How can a binder grip a surface where oily side chains lie among positive charges? This site on a gelsolin-like domain-containing protein from a Candidatus Lokiarchaeota archaeon mixes both across helix and strand, and the binder is a nanobody. All structures and binding effects here come from computation, not measurement.

Target sequence: MEAELKDYAVYKLDSESEEFEELHTEGKLLTNFLNSDSVLIFLDQLSKVLWLWHGANTTPRLKFIAARKSPNLRDRVAIDYKISAIDENREPERFKLLVGLK

Starting nanobody: EVQLVESGGGLVQPGGSLRLSCAASGRISSDYTMAWFRQAPGQEREFVAGILLFIDLPLYADSVRGRFTNSRDNSKNTLYLQMNSLRAEDTAVYYCAASSKDIDPFNPSSDDIPYWGQGTLVTVSS

Here is the predicted structure of the unmutated complex.
Amino acid sequence: MEAELKDYAVYKLDSESEEFEELHTEGKLLTNFLNSDSVLIFLDQLSKVLWLWHGANTTPRLKFIAARKSPNLRDRVAIDYKISAIDENREPERFKLLVGLK
Amino acid sequence: EVQLVESGGGLVQPGGSLRLSCAASGRISSDYTMAWFRQAPGQEREFVAGILLFIDLPLYADSVRGRFTNSRDNSKNTLYLQMNSLRAEDTAVYYCAASSKDIDPFNPSSDDIPYWGQGTLVTVSS
């Protein structure tokens, strides 16, 4: 059985388990998940990118863990996607359009 | 089978700049992290900066964020550390290291990291 492709999804790195967990996005604005203390992954089907988003208050170690775990997530939910790291307040326009920033 | 050679250390005044180089011989897999560590006299070796190669993601210890910049020249298998606004507490021997992305550079023992350079001394005189 092939993995289901998603239009978008949001994953949050749990600092204790060191694993990404999918967030419930039903009925919610994607901007609601942006949190300066978190590292998140946003699945962007149109661009074929997993956006690895770093909240402004995240530590270098948390960013390292997130980057290290991101290929495992990609291979499970979004094979062939590019992983692109971005920082809070320096997001590219494509990401802003995806989540509804601005 | 991977050999790392650092260069670029020296004596510099506070507020000055230095650029360290780490030349790698042999093949470095994109699964690797390349990193800089430093060790001051009487202290344990500490992480300074690194790059996860597969995503080209630079990481910095809080003590150097904004002052030091990692970069690399893909064609020459070379990692650079641009050190600006140097302070006396930056005085240390700086080591280049390479390890699997699975090894956490923030909590490694030296026995877990398989490849180290010989070190290059940076002295910041007050």
């Amino acid at each position: 059985m092939e993995a289901e492709l998603k239009d978008y999804a949001v994953y949050k790195l749990d600092s204790e388990s060191e694993e990404f967990e999918e967030l419930h996005t039903e009925g919610k604005l994607l901007t609601n998940f942006l949190n300066s203390d978190s590292v998140l992954i946003f699945l962007d089907q149109l661009s074929k990118v997993l956006w690895l988003w770093h909240g402004a208050n995240t530590t270098p170690r948390l960013k390292f863990i997130a980057a290290r775990k991101s290929p495992n997530l990609r291979d499970r939910v979004a094979i062939d996607y590019k992983i692109s790291a971005i920082d809070e307040n320096r997001e590219p326009e494509r990401f802003k359009l995806l989540v509804g920033l601005k | 089978e991977v050999q790392l050679v650092e260069s670029g250390g020296g004596l510099v005044q506070p507020g000055g700049s230095l650029r360290l180089s780490c030349a790698a011989s042999g093949r470095i897999s994109s699964d690797y992290t390349m990193a800089w560590f430093r060790q001051a006299p009487g202290q344990e070796r500490e992480f300074v900066a690194g790059i996860l190669l597969f995503i080209d993601l630079p990481l910095y210890a809080d003590s150097v964020r904004g002052r030091f910049t990692n970069s690399r020249d893909n064609s020459k298998n070379t990692l650079y550390l641009q050190m600006n606004s140097l302070r006396a507490e930056d005085t240390a021997v700086y080591y280049c290291a390479a390890s699997s992305k699975d090894i956490d550079p923030f909590n490694p023992s030296s026995d877990d990291i398989p490849y180290w350079g010989q070190g290059t001394l940076v002295t910041v005189s007050s």

Numbering is sequential along each chain. Replacements are always in the nanobody, and the residues they touch belong to the target. Each round is compared with the parent sequence, the best design so far.

## Round 1

F54 in CDR2 rests on target P71. Is F54V predicted to outperform the parent sequence?

Result: No, it is predicted to underperform. No reliable binding pose emerges; valine may be too short to cover the proline.

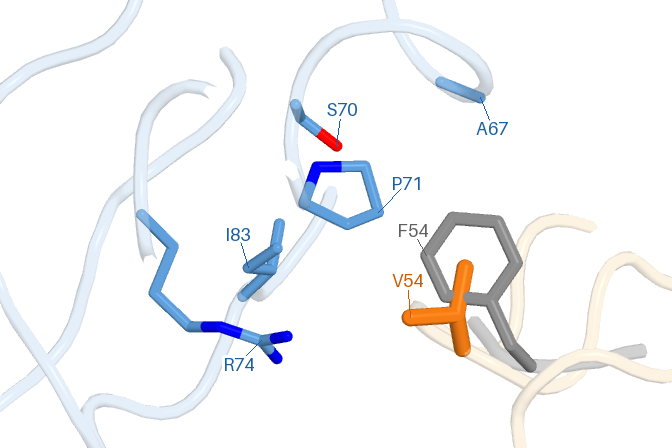
F54V near target A67, P71 and I83, with old side chains gray, new ones orange and target residues blue. The close-ups each come from a single predicted structure, whose polar contacts are dashed; the text goes by what most predictions agree on, which may be fewer bonds.

## Round 2

In CDR2, L52 touches target F64 and A67, and L59 touches K63 and F64. In CDR3, D104 and P105 meet F64, and D104 forms a salt bridge with R61. With L52Y, L59P, D104P and P105R, does predicted binding go down?

Result: Yes, it drops. The pose becomes uncertain. Removing an acid and adding arginine probably suits this basic surface poorly, though no replacement is isolated.

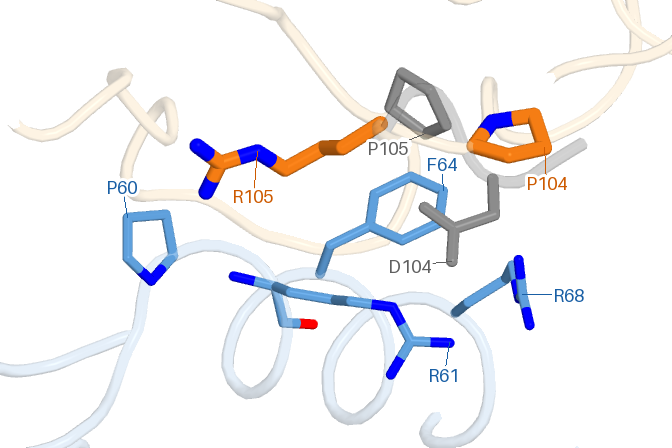
D104P and P105R overlaid on the parent's pose, near target R61 and F64.

## Round 3

L57 in CDR2 only grazes target H54, K63, A67 and A85. Does L57G cost any predicted binding?

Result: Yes, some is lost, and the model settles on no pose. Glycine may loosen the loop as well as removing those light contacts.

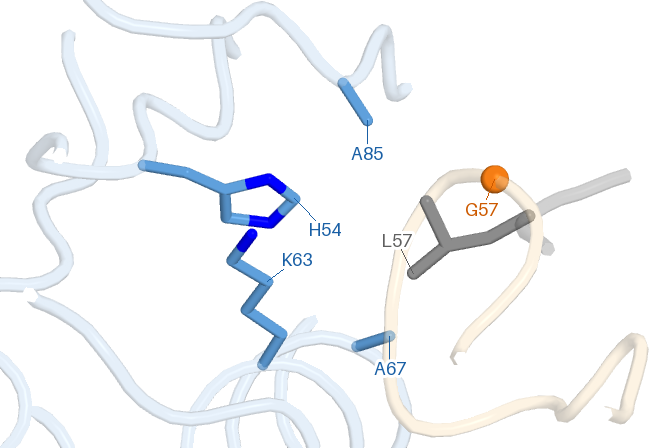
L57G overlaid on the parent's pose, near target H54, K63 and A85.

## Round 4

L52, F54 and L59 line the target helix from K63 to P71, while F106 in CDR3 covers P60 and R61. Do L52T, F54I, L59R and F106V together weaken or strengthen the modelled association?

Result: They weaken it, leaving no dependable pose. Reduced nonpolar coverage or an arginine near target K63 could be responsible.

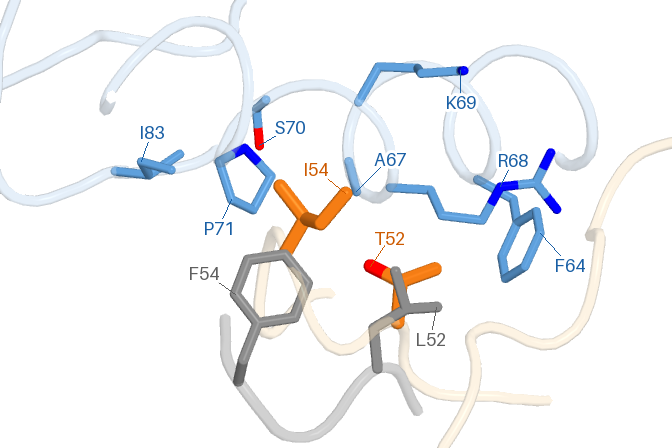
F54I and L52T overlaid on the parent's pose, near target F64, A67 and P71.

## Round 5

I103 in CDR3 brushes target F64. Would one expect I103L to bind less well?

Result: Yes, weaker binding is expected, with an unresolved pose. So faint a contact does not explain the loss.

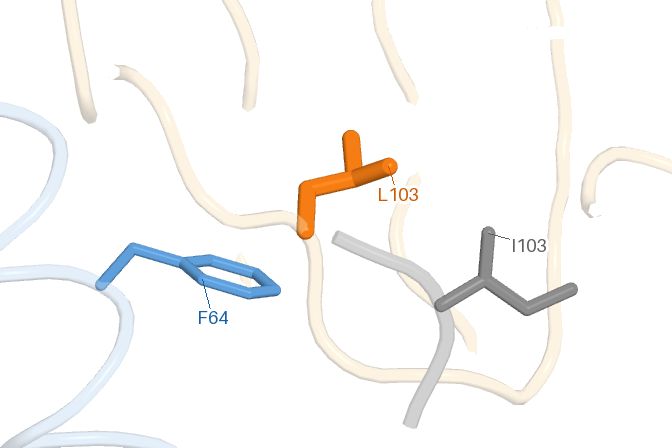
I103L overlaid on the parent's pose, near target F64.

## Round 6

K101 in CDR3 makes glancing contact with target F64 and R68. Is K101Y predicted to outperform the parent sequence?

Result: Yes, and it is carried forward. Y101 lies against target R68 and P71, and binder D102 now packs against R68, although binder L52 loses A67. Removing a positive charge beside an arginine plausibly helps.

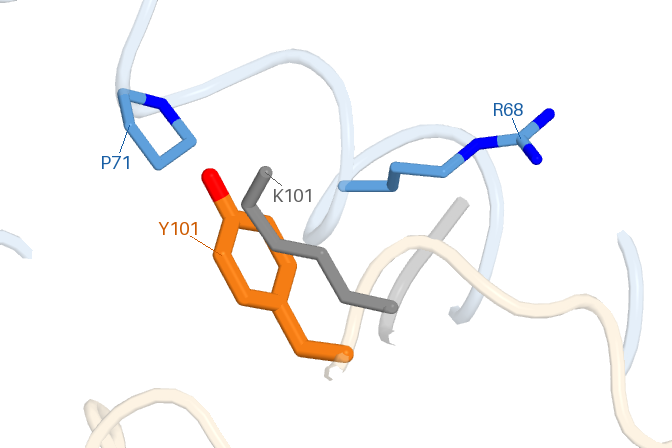
K101Y beside target R68 and P71.

## Round 7

D102 in CDR3 leans on target R68 and shares a backbone hydrogen bond with it. With D102N, does predicted binding go down?

Result: Yes, sharply, and no trustworthy pose remains. Asparagine could keep a backbone bond, so lost charge or altered loop shape may matter in this parent.

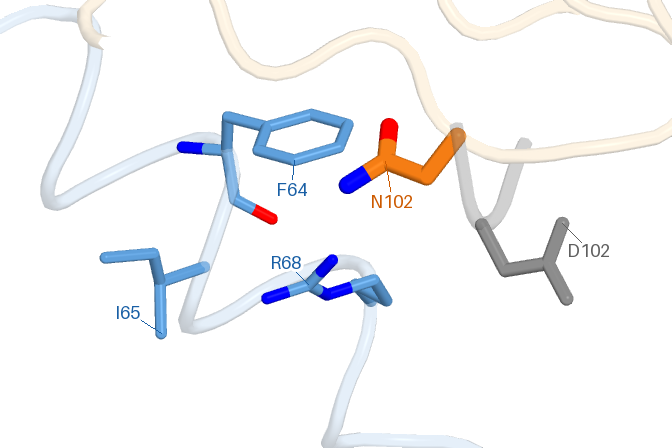
D102N overlaid on the parent's pose, near target F64 and R68.

## Round 8

F54 now touches target A67 and P71, Y101 touches R68 and P71, and I103 skims F64. N107 in CDR3 has no lasting contact. Do F54Y, Y101I, I103V and N107I together cost any predicted binding?

Result: No, predicted binding improves, and all four are kept. Y54 hydrogen-bonds to the backbone of target A67 and packs against A67, P71 and I83. I101 retains R68, V103 and I107 graze F64 and R61 respectively, and binder D102 stops packing against R68. The new hydrogen bond may contribute, but the credit cannot be divided.

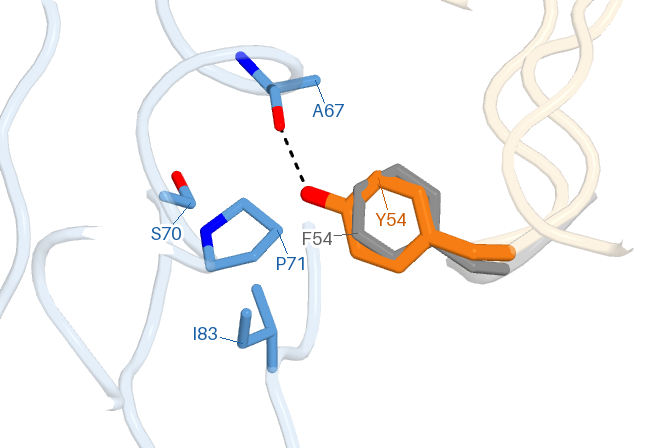
F54Y among target A67, P71 and I83.

## Round 9

T33 in CDR1 grazes target F64, and Y54 bonds to A67. I55 in CDR2 covers I83 and A85, while F106 covers P60, R61 and F64. Do T33E, Y54F, I55L and F106I weaken or strengthen the modelled association?

Result: They weaken it greatly, and the pose is undetermined. Losing the hydroxyl at 54 and the ring at 106 are two possible causes among several.

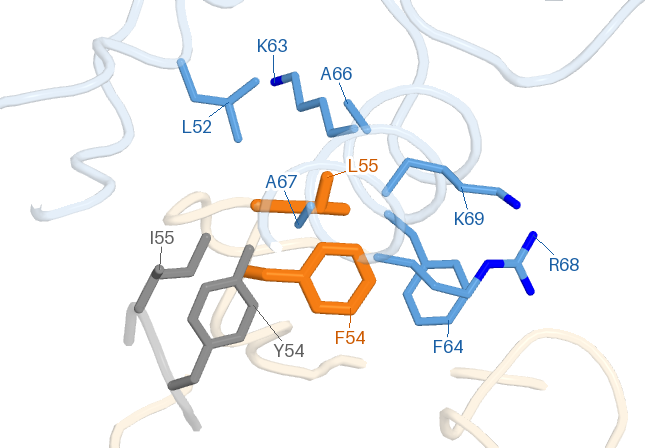
Y54F and I55L overlaid on the parent's pose, near target K63, F64 and A67.

## Round 10

I101 sits against target R68. Would one expect I101Y to bind less well?

Result: Yes, much weaker binding is expected, without a reliable pose. Tyrosine improved on lysine earlier, but it now displaces isoleucine in a changed loop, which may accommodate a ring less easily.

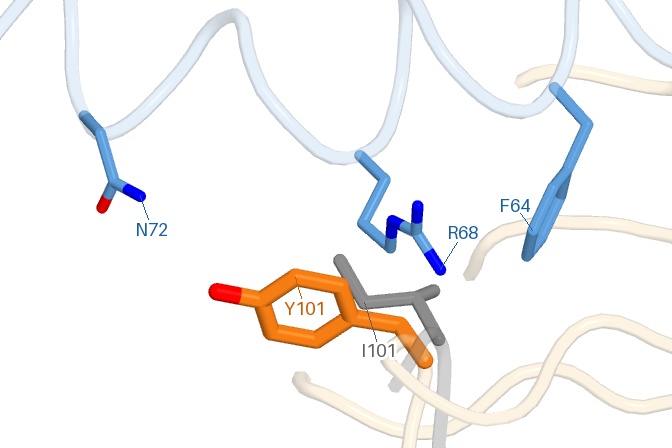
I101Y near target F64, R68 and N72.

## Round 11

Binder L52 rests on target F64. Is L52V predicted to outperform the parent sequence?

Result: Yes, by a wide margin, and it becomes the parent. V52 touches both F64 and A67, and binder L57 now packs against target K63. A shorter nonpolar side chain probably lets CDR2 seat more snugly on the helix.

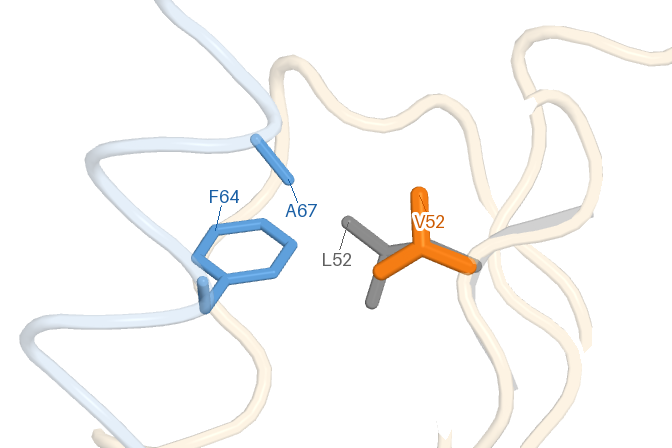
L52V beside target F64 and A67.

## Round 12

Y54 bonds to target A67, L59 touches P60 and F64, D104 pairs with R61, and F106 covers P60, R61 and F64. With Y54M, L59M, D104V and F106Y, does predicted binding go down?

Result: Yes, steeply, with no credible pose. The set removes the groups behind both a hydrogen bond and a salt bridge, though their separate costs are unknown.

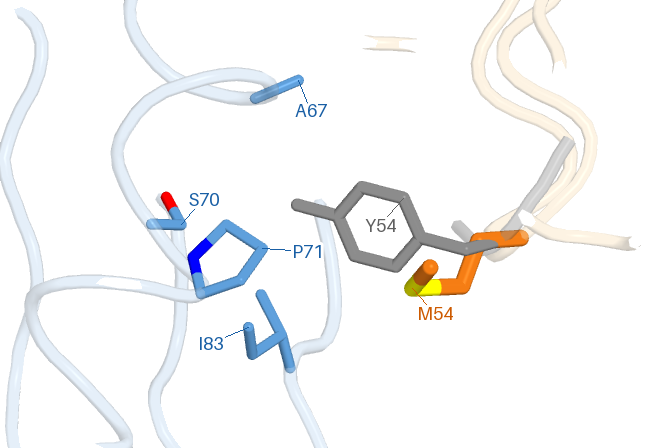
Y54M overlaid on the parent's pose, near target A67, P71 and I83.

## Round 13

F106 spans target P60, R61 and F64. Does F106V alone cost any predicted binding?

Result: Yes, a great deal. V106 holds no consistent contact, and binder I55 loses target A85, although binder L59 gains K63. Valine apparently lacks the ring's reach and breadth.

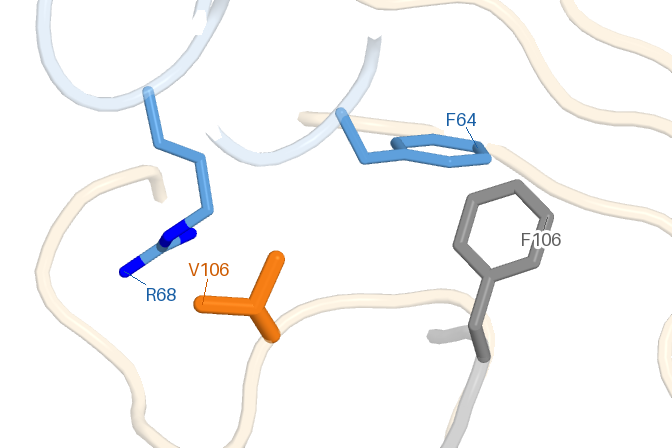
F106V near target F64 and R68, with the old binder overlaid on the new pose.

## Round 14

With V52 in place, I101 still touches target R68. Does I101Y now weaken or strengthen the modelled association?

Result: It weakens it greatly. Y101 also packs against R68, so the contacts do not explain the difference.

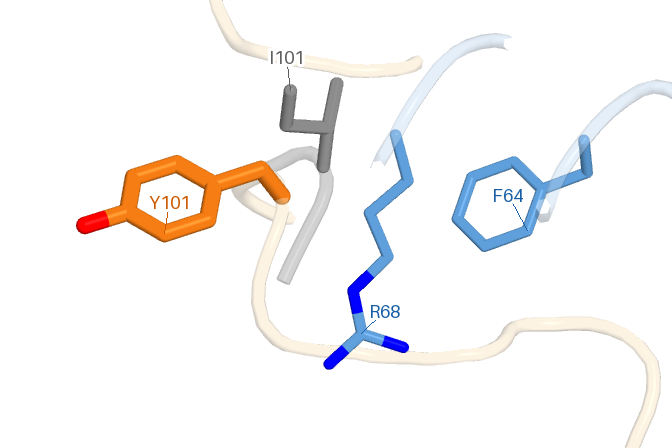
I101Y near target F64 and R68.

## Round 15

L57 touches target H54 and K63, and F106 covers P60, R61 and F64. D102 and I107 graze R68 and R61 respectively. Would one expect L57T, D102W, F106E and I107D together to bind less well?

Result: Yes, far weaker binding is expected, and no pose is convincing. Added acids seem unable to offset the lost nonpolar packing, even near an arginine, though the four effects are entangled.

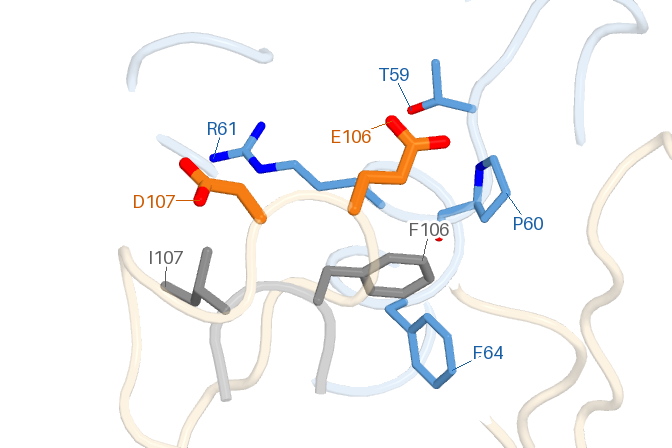
F106E and I107D near target P60, R61 and F64.

## Round 16

P105 packs against target F64. Is P105I predicted to outperform the parent sequence?

Result: No, it is predicted to underperform badly. I105 scarcely reaches F64, and packing against target A67 passes from binder Y54 to I55. Proline's rigid ring probably shapes CDR3 around F64.

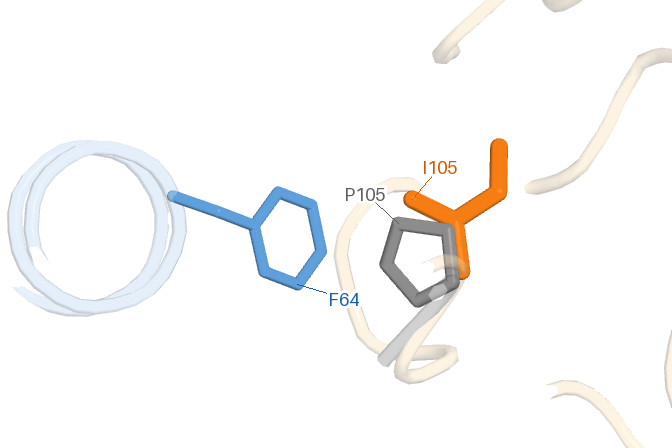
P105I beside target F64.

## Round 17

D102 now only brushes target R68. With D102Q, does predicted binding go down?

Result: No, it holds about steady, and the parent stays. Q102 packs against R68 without a clear benefit. The acid thus seems dispensable here, despite asparagine's poor showing in an earlier parent.

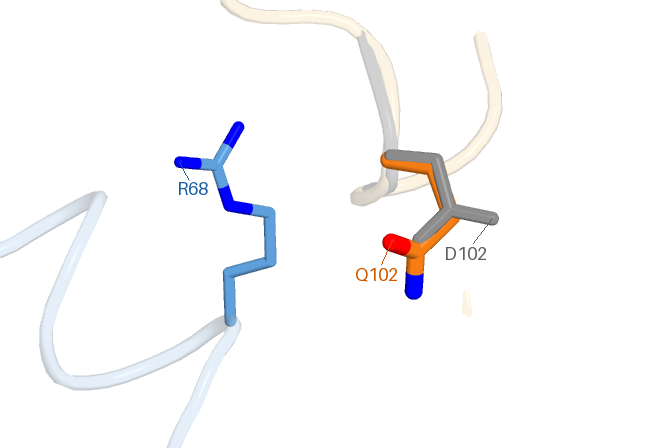
D102Q beside target R68.

## What the target wants

The best design comes from round 11. It carries L52V, F54Y, K101I, I103V and N107I, and is predicted to bind far better than the start, with a confidently modelled interface.

Final nanobody: EVQLVESGGGLVQPGGSLRLSCAASGRISSDYTMAWFRQAPGQEREFVAGIVLYIDLPLYADSVRGRFTNSRDNSKNTLYLQMNSLRAEDTAVYYCAASSIDVDPFIPSSDDIPYWGQGTLVTVSS

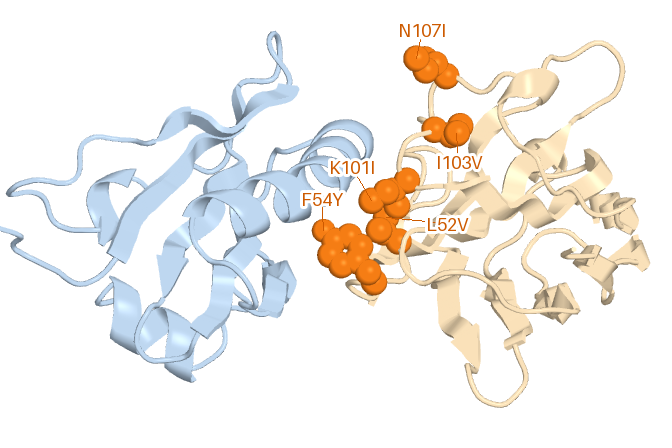
The final complex, with the target pale blue, the binder pale orange and side chains that differ from the start as orange spheres.

The predictions favor nonpolar coverage of target F64, which binder V52, L59, P105 and F106 surround. Position 52 suits compact valine, 105 rigid proline and 106 a broad phenylalanine ring. At binder position 101, isoleucine is preferred to tyrosine against target R68 in the later designs.

Binder I55 and L57 extend the nonpolar contact onto the target's strands. The polar anchors are binder Y54, bonded to the backbone of target A67, and binder D104, paired with target R61, although neither bond was tested alone.

The predictions argue against shrinking binder positions 54, 57 or 106, replacing P105, or restoring tyrosine at 101. More tentatively, they discourage positive charge facing this basic site and trading nonpolar contacts for extra acids.